The target is a response regulator receiver protein from Fibrisoma.

Target sequence: MTAFVPTVLTPLIYVIDDDQDDCLFVKMALSHHYQHCVVRTFQDGSSLLTHLTHQLDVRLPDLLVLDLDMPILTGFELLTFLKKNSEYKTIPIVVVTGLEQKEAMERCLALGAAAYLPKKIVYHKPSATVDCLKPYWSSLGSQPLSAQFLDVQDLPSN

Starting minibinder sequence: MSLEELLKQVPPEEREIILEVAKEIKKYKEDPTPENFDAALKEYEKLMENDKIYQELKIRIMRVVLKQ

Predicted complex (target, then binder):
Amino acid sequence: MTAFVPTVLTPLIYVIDDDQDDCLFVKMALSHHYQHCVVRTFQDGSSLLTHLTHQLDVRLPDLLVLDLDMPILTGFELLTFLKKNSEYKTIPIVVVTGLEQKEAMERCLALGAAAYLPKKIVYHKPSATVDCLKPYWSSLGSQPLSAQFLDVQDLPSN
Amino acid sequence: MSLEELLKQVPPEEREIILEVAKEIKKYKEDPTPENFDAALKEYEKLMENDKIYQELKIRIMRVVLKQ
Repeated sequence: MTAFVPTVLTPLIYVIDDDQDDCLFVKMALSHHYQHCVVRTFQDGSSLLTHLTHQLDVRLPDLLVLDLDMPILTGFELLTFLKKNSEYKTIPIVVVTGLEQKEAMERCLALGAAAYLPKKIVYHKPSATVDCLKPYWSSLGSQPLSAQFLDVQDLPSN
Repeated sequence: MSLEELLKQVPPEEREIILEVAKEIKKYKEDPTPENFDAALKEYEKLMENDKIYQELKIRIMRVVLKQ
């Protein structure tokens, strides 16, 4: 008979946006509401892809929040890459963007985004950020705060 | 609207909360360590939990503070 060690899963959320201020807004809103949530922010797609391909967080994120309007590697290109990969396509991706064009929305949903949400709604206030994003992450391990409160969520991996 | 203009709408005794969150966010943006994030988050929480400043004003303040 094998003994089971209970596993506590801390929500892990990635936010990709070249606007550091939007990243910080989301990180603060989520960190205030979920004191044991790990939020990692990325200013460009290459830093995200490096983090994922080197497996710097032992596991995949429970949610990826993606802005479309980024220099060099656009959010469309990043979404396409992630959803073509058999491992990464399982990550729920919510697009949060200032682009309010119907064509962009239709393209993102066709590429496999779970949702397309305007920044003006999601980033209206911290509670809106939480309410808009929470339905899209798989949160098997929402656990008591004290067991999982660590400073690691802001450290560079490795 | 500038932070100075927004502060005029804040009761004088509550203005220190805003100046502290602005200071700690600036520190974090200049040196993004976990300690500096935790300090900024602590001041952010004091602002968001304050019951003497309108919620919409807090949000406008934070937009300006984050853009500094």

Every structure and outcome here is a model's prediction, not a laboratory measurement.

Round 1. What happens when the starting binder takes P to F at position 34, F to H at position 37 and I to W at position 59?

Prediction: Computed binding goes down sharply, and the binder cannot be placed reliably. Beforehand, its F37 in helix 3 lies against target L24, K27, M28 and S31, its I59 in helix 4 meets target K125, and its P34 has no lasting contact. A more polar histidine may suit that partly greasy patch poorly, though no substitution is tested alone. The starting design remains the template, the best so far, on which the next round builds.

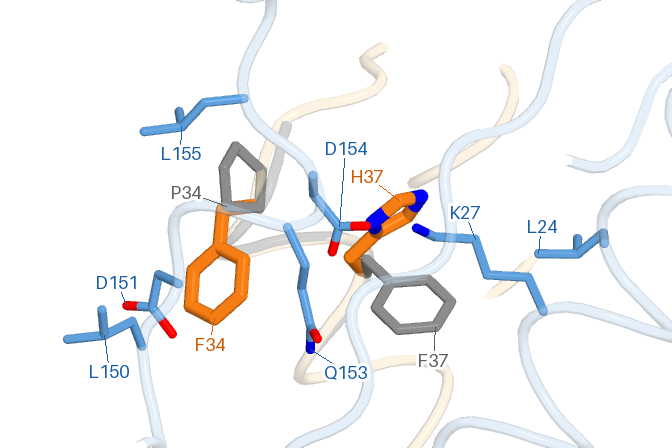
Binder F to H at 37 and P to F at 34, overlaid on the earlier pose near target L24 and K27, with old side chains gray, new ones orange and target residues blue. Each close-up shows one of several predicted models, with close polar atoms joined by dashes; a bond that most other predictions lack is treated as absent in the text.

Round 2. How does the binder fare with Y to L at position 28, F to N at position 37 and L to W at position 66?

Prediction: The set is computed to be strongly unfavorable, leaving no dependable pose. In the template, binder Y28 (helix 2), F37 and L66 (helix 4) converge on target L24, and L66 also reaches target F25. Changing their size and polarity together probably breaks up this hydrophobic cluster.

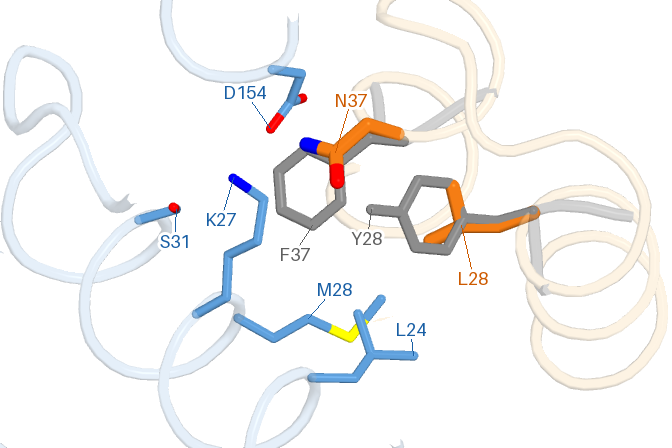
Binder F to N at 37 and Y to L at 28, overlaid on the earlier pose beside target L24, K27, M28 and S31.

Round 3. What follows from I to V at position 18 and D to P at position 51?

Prediction: Computed binding goes up, and both substitutions enter the template. Neither binder position, 18 in helix 2 or 51 in a loop, touches the target consistently before or after. Proline might stiffen the loop, but the contacts do not explain the gain.

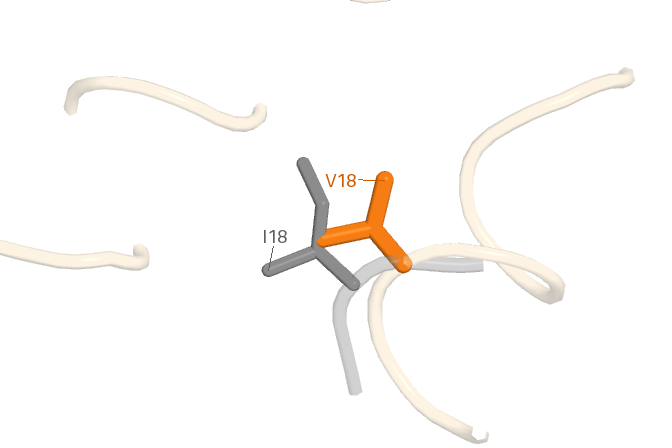
Binder I to V at 18, with no target residue close enough to show.

Round 4. What does K to R at position 67 do?

Prediction: It is predicted to be highly deleterious and is dropped. In helix 4 of the template, lysine rests against target D21; arginine keeps that contact and forms salt bridges with target D19, D21 and D22. Elsewhere, binder E45 gains a hydrogen bond to target H32, binder L66 reaches target D21, binder I59 trades target K125 for Y123, and binder K29 leaves target L24. The charges look well matched, and these shifts offer no clear reason for so large a loss.

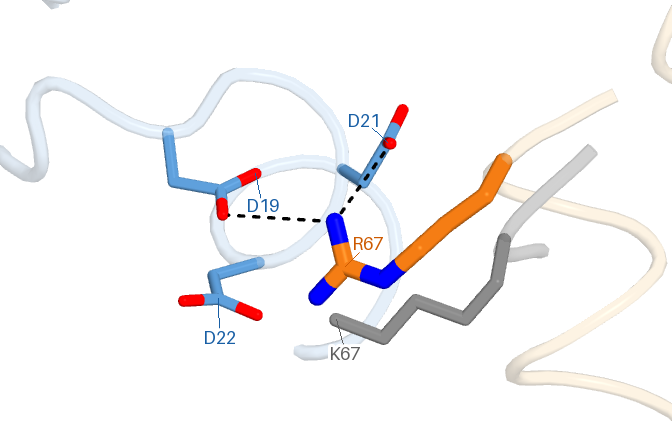
Binder K to R at 67, beside target D19, D21 and D22.

Round 5. What is the effect of I to A at position 59?

Prediction: Computed binding goes down, so the template keeps isoleucine. The much smaller alanine still touches target K125, while binder K29 loses its contact with target L24. Whether that distant change causes the decline is unclear.

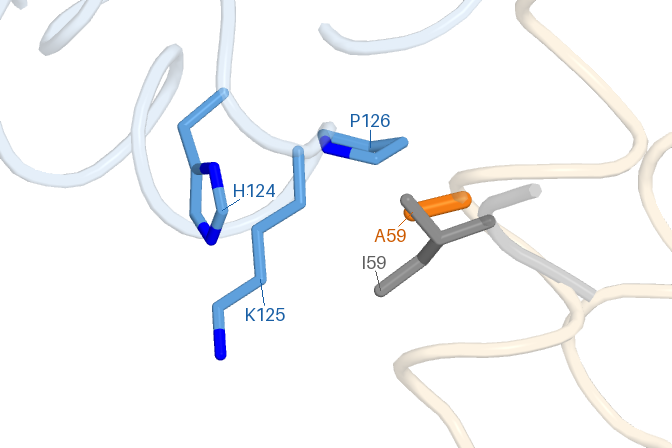
Binder I to A at 59, near target H124, K125 and P126.

Round 6. How about E to D at position 56?

Prediction: This substitution is computed to be unfavorable and is set aside. Neither acid engages the target steadily from this helix 4 site, yet binder K29 and I59 lose their contacts with target L24 and K125, respectively. The effect of the shorter side chain seems indirect.

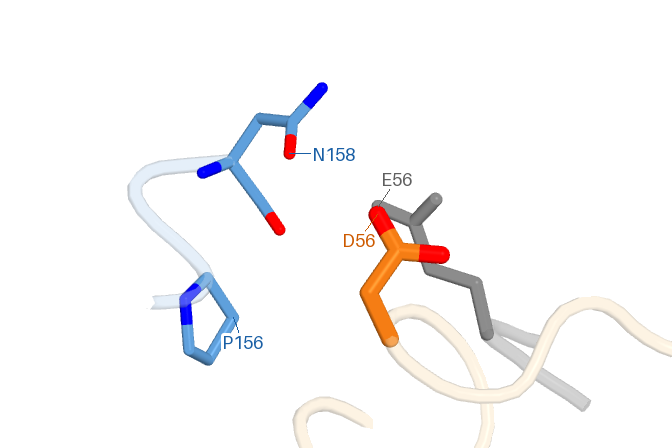
Binder E to D at 56, with target P156 and N158.

Round 7. What comes of E to D at position 49?

Prediction: The change is predicted to be beneficial, and D49 joins the template. From binder helix 3, glutamate merely leans on target H32, whereas aspartate hydrogen-bonds to it. In this template, the shorter side chain may present the same charge at a better distance from the histidine ring.

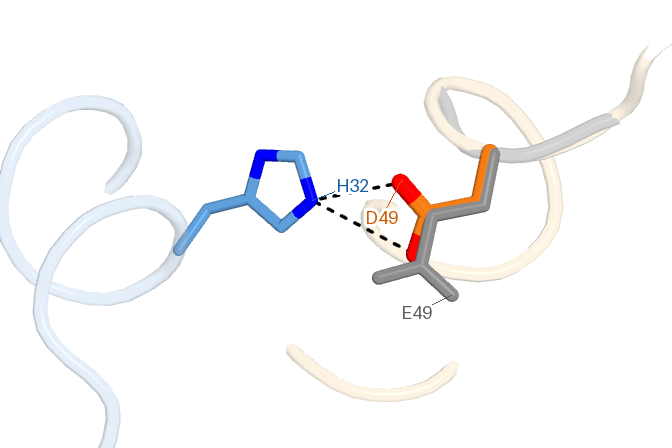
Binder E to D at 49 beside target H32, with the old binder overlaid on the new pose.

Round 8. What happens with V to L at position 21, E to S at position 45 and K to R at position 67?

Prediction: The combination is computed to be favorable, and all three are carried forward. In binder helix 3, the small hydroxyl of S45 hydrogen-bonds to target H32, where glutamate only rested. Binder position 21 still has no regular contact, and position 67 only grazes target D21 before and after. Binder Y44 gains target A29 and binder M62 gains target F25, while binder I59 leaves target K125 and binder R63 loses its hydrogen bond to the target H124 backbone. No substitution can take sole credit, but arginine, costly alone in round 4, is tolerated here.

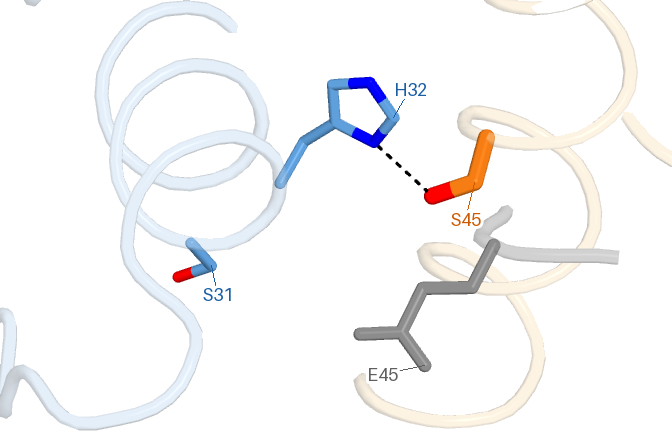
Binder E to S at 45, next to target S31 and H32.

Round 9. How does binder helix 3 respond to L to F at position 41, Y to M at position 44 and S to P at position 45?

Prediction: Computed binding goes far down, and no trustworthy complex emerges. In the template, which stands, all three residues meet target H32, and binder L41 and Y44 also cover target M28. Proline lacks serine's hydroxyl and tends to distort helices, making it a plausible cause, although the other two substitutions could also spoil the fit.

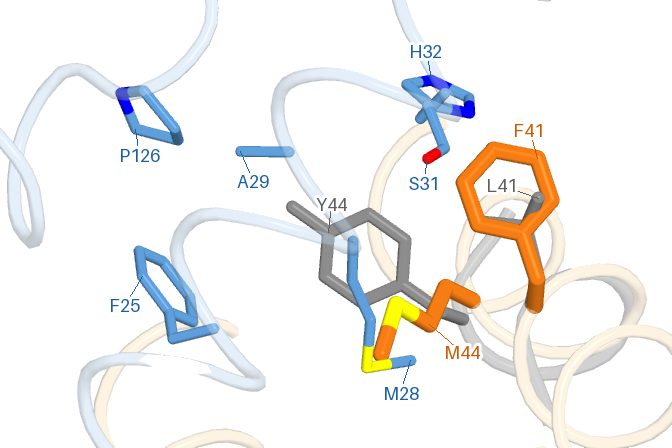
Binder Y to M at 44 and L to F at 41, overlaid on the earlier pose near target M28, A29, S31 and H32.

Round 10. What about S to A at position 45, D to A at position 49 and L to M at position 66?

Prediction: Together they are predicted to be strongly deleterious, and none is kept. The alanines give up the hydrogen bonds to target H32, and binder Y44 loses target A29. Binder M66 still covers target L24 and F25 but exchanges D21 for M28. Removing the histidine's polar partners is a likely cost, though methionine may contribute.

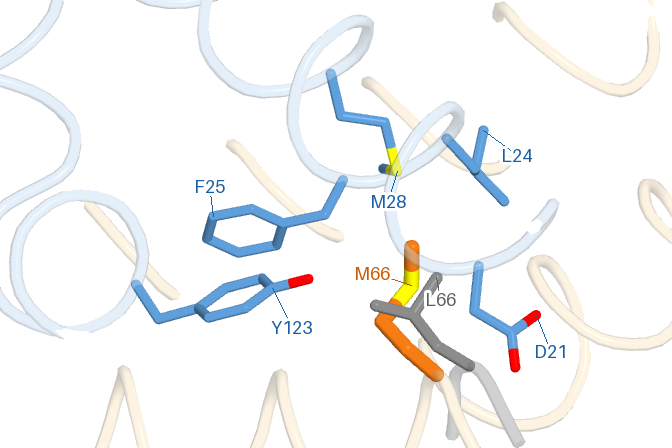
Binder L to M at 66, among target D21, L24, F25, M28 and Y123.

Round 11. What results from L to I at position 19 and E to A at position 30?

Prediction: The pair is predicted to be neutral, leaving the template as it is. Both sites lie in binder helix 2 and lack a stable target contact in either form, which fits the outcome.

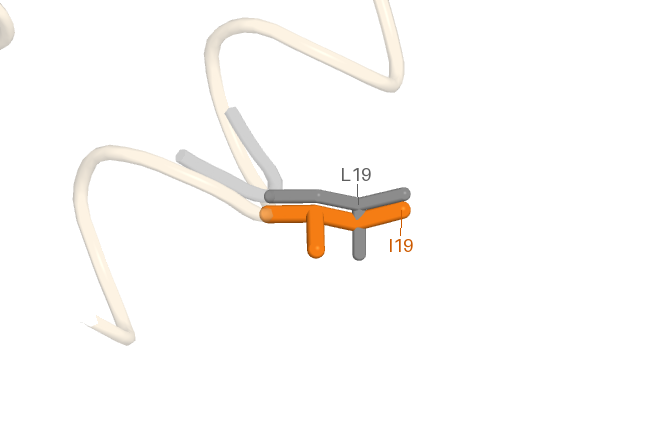
Binder L to I at 19, with no target residue near enough to draw.

Round 12. How does the binder handle F to Y at position 37, L to Y at position 41 and R to Y at position 67?

Prediction: The tyrosines are computed to be very unfavorable and are discarded. Binder Y37 keeps target L24, K27 and M28 but loses S31. Binder Y41 retains leucine's contacts and adds hydrogen bonds to the backbone of target S31 and H32. Binder Y67 settles against target D21, which arginine only skimmed, and hydrogen-bonds to target D22 and Y123. Crowding or the cost of burying hydroxyls might outweigh these bonds; the contacts alone do not explain the drop.

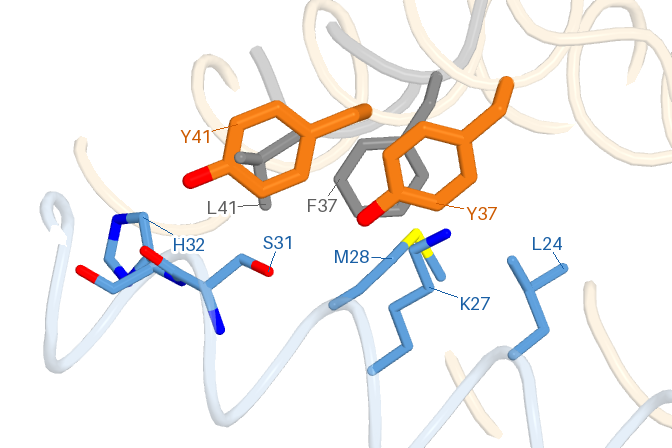
Binder F to Y at 37 and L to Y at 41, facing target L24, K27, M28, S31 and H32.

Round 13. What does S to T at position 2 bring?

Prediction: Computed binding stays about level, and the template keeps serine. This binder loop position has no persistent target contact with either small polar residue.

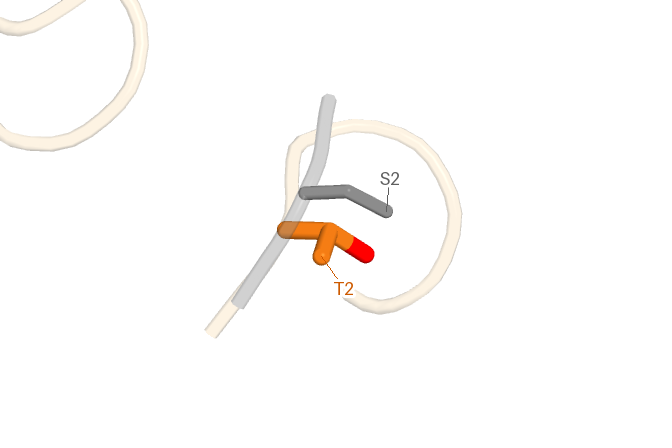
Binder S to T at 2, with no target residue within drawing range.

Round 14. What is the result of S to L at position 45, I to Y at position 59 and R to N at position 67?

Prediction: Computed binding goes down steeply, with no credible placement, so the template is unchanged. Leucine cannot reproduce the hydrogen bond from binder S45 to target H32, and tyrosine may be too bulky where binder I59 meets target Y123 and P126. Binder R67 had only a glancing contact with target D21. Their separate shares are unknown.

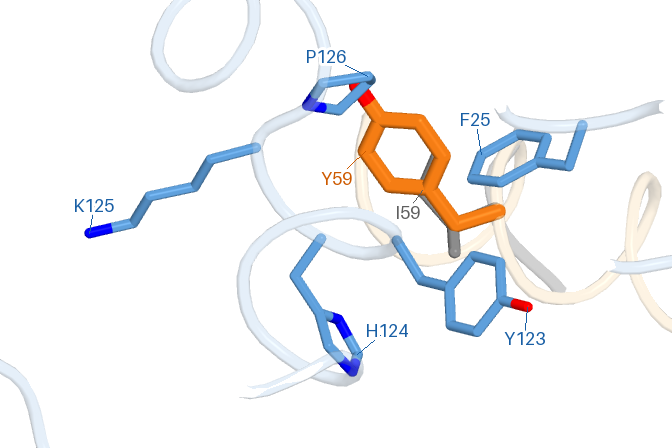
Binder I to Y at 59, near target F25, Y123, H124, K125 and P126.

Round 15. What happens with P to D at position 34, E to W at position 43 and I to A at position 59?

Prediction: This set is predicted to be beneficial and passes into the template. Binder positions 34 and 43, in helix 3, have no sustained target contact before or after. Where isoleucine pressed on target Y123 and P126, binder A59 just brushes target Y123 and H124. Binder Q55 gains a hydrogen bond to the target H124 backbone, binder S45 adds packing against target H32, and binder I25 moves from target M28 to L24. Alanine may let helix 4 settle differently, but it was unfavorable alone in round 5, so any benefit would depend on context.

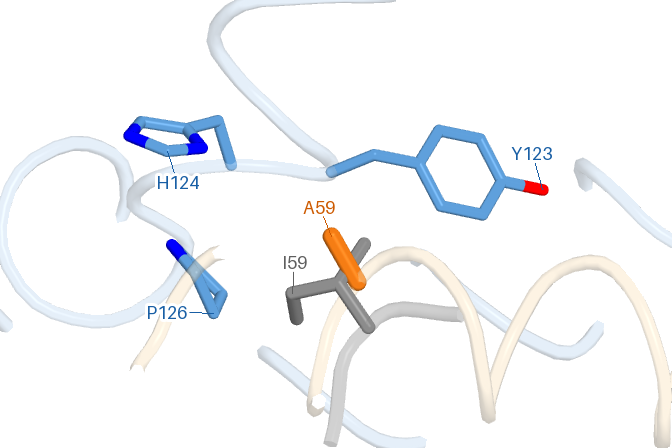
Binder I to A at 59, beside target Y123, H124 and P126.

Round 16. How does E to D at position 56 play out in this template?

Prediction: Here it is predicted to be neutral, and glutamate stays. Binder E56 now touches target H124; aspartate loses that contact, and binder Q55 loses its hydrogen bond to the same residue. Neither interaction appears essential.

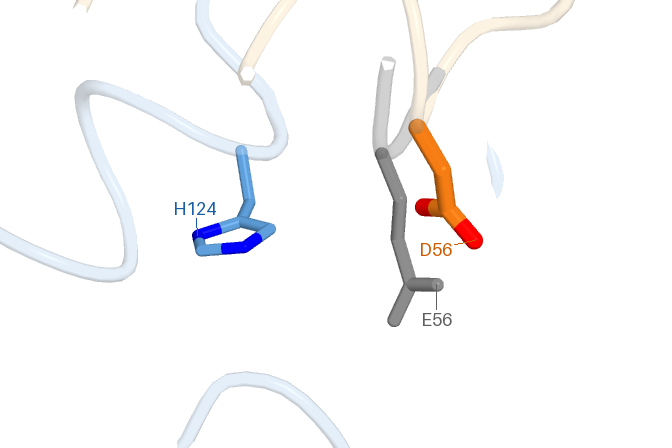
Binder E to D at 56, near target H124.

Round 17. What follows from A to Q at position 40, D to R at position 49 and M to F at position 62?

Prediction: The trio is computed to be highly unfavorable and is not adopted. The binder sits in a different pose. Its position 40, in helix 3, goes from skimming target M28 to lying against it and hydrogen-bonding to target H32. Binder R49 pairs with target D21 instead of H32, and binder F62, in helix 4, exchanges target F25 for K27, M28 and S31. Reversed charge and added bulk may together displace the binder.

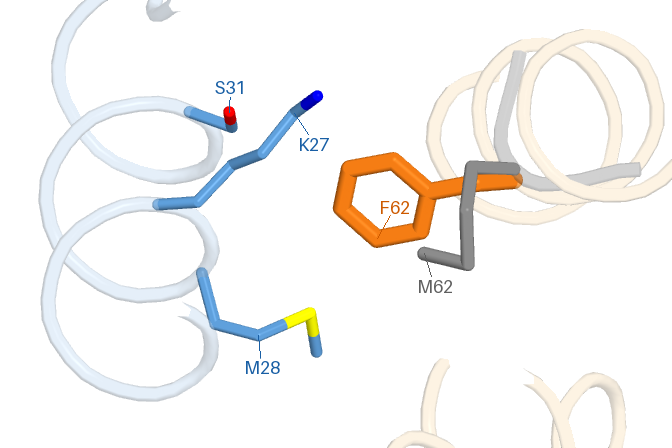
Binder M to F at 62 near target K27, M28 and S31, with the old binder overlaid on the new pose.

Round 18. What comes of S to T at position 2, D to N at position 38 and D to E at position 49?

Prediction: Computed binding is essentially unchanged, and the template is retained. Binder positions 2 and 38 (helix 3) remain without regular contacts. Binder E49 touches target H32 without aspartate's hydrogen bond, and binder I25 loses target L24. The advantage of aspartate in round 7 therefore seems to depend on the surrounding sequence.

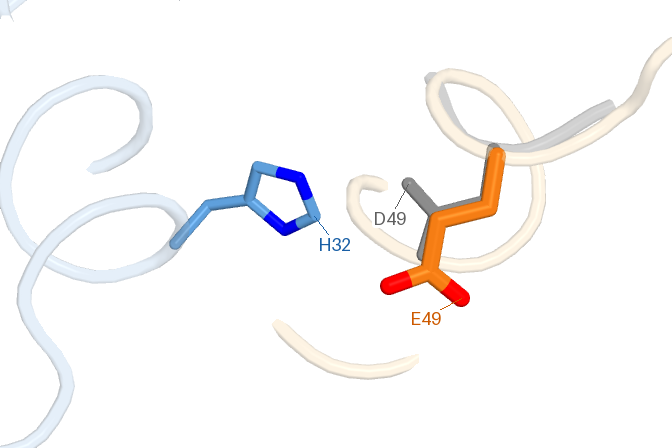
Binder D to E at 49, next to target H32.

The best design overall comes from round 15, with a confidently modelled interface and computed binding far above that of the start. Its new residues are V18, L21, D34, W43, S45, D49, P51, A59 and R67.

Final sequence: MSLEELLKQVPPEEREIVLELAKEIKKYKEDPTDENFDAALKWYSKLMDNPKIYQELKARIMRVVLRQ

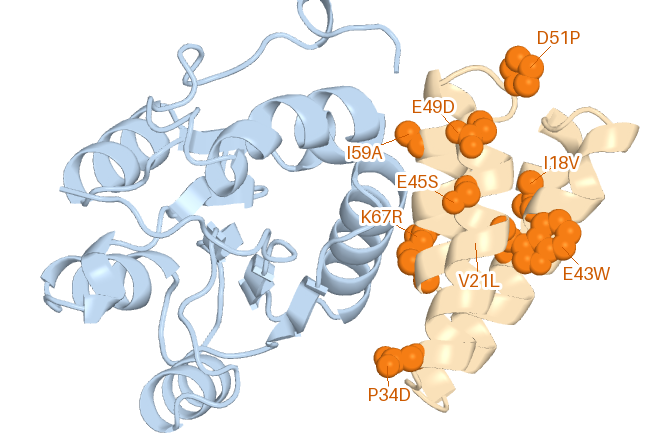
The whole final complex, with the target pale blue, the binder pale orange and side chains that differ from the start as orange spheres.

The predictions favor a hydrophobic binder face over target L24, F25 and M28: aromatic side chains at binder positions 28, 37 and 44, and nonaromatic greasy ones at 25, 41, 62 and 66. Every variant that alters this face fares much worse, though always with several substitutions at once. Beside target H32, they favor short hydrogen-bonding residues, binder S45 and D49, with glutamate at 49 tolerated in one combination. At the edges, binder K29 supplies a positive charge for target D21, binder R63 lies against target Y123, and binder Q55 and E56 make apparently dispensable contacts with target H124.

The predictions argue against combinations that make binder position 37 more polar, enlarge 41, remove the polar group at 45, or strip or reverse the charge at 49. Binder A59 and R67 are favored only in company with other substitutions, and extra salt bridges or hydrogen bonds do not by themselves raise computed binding.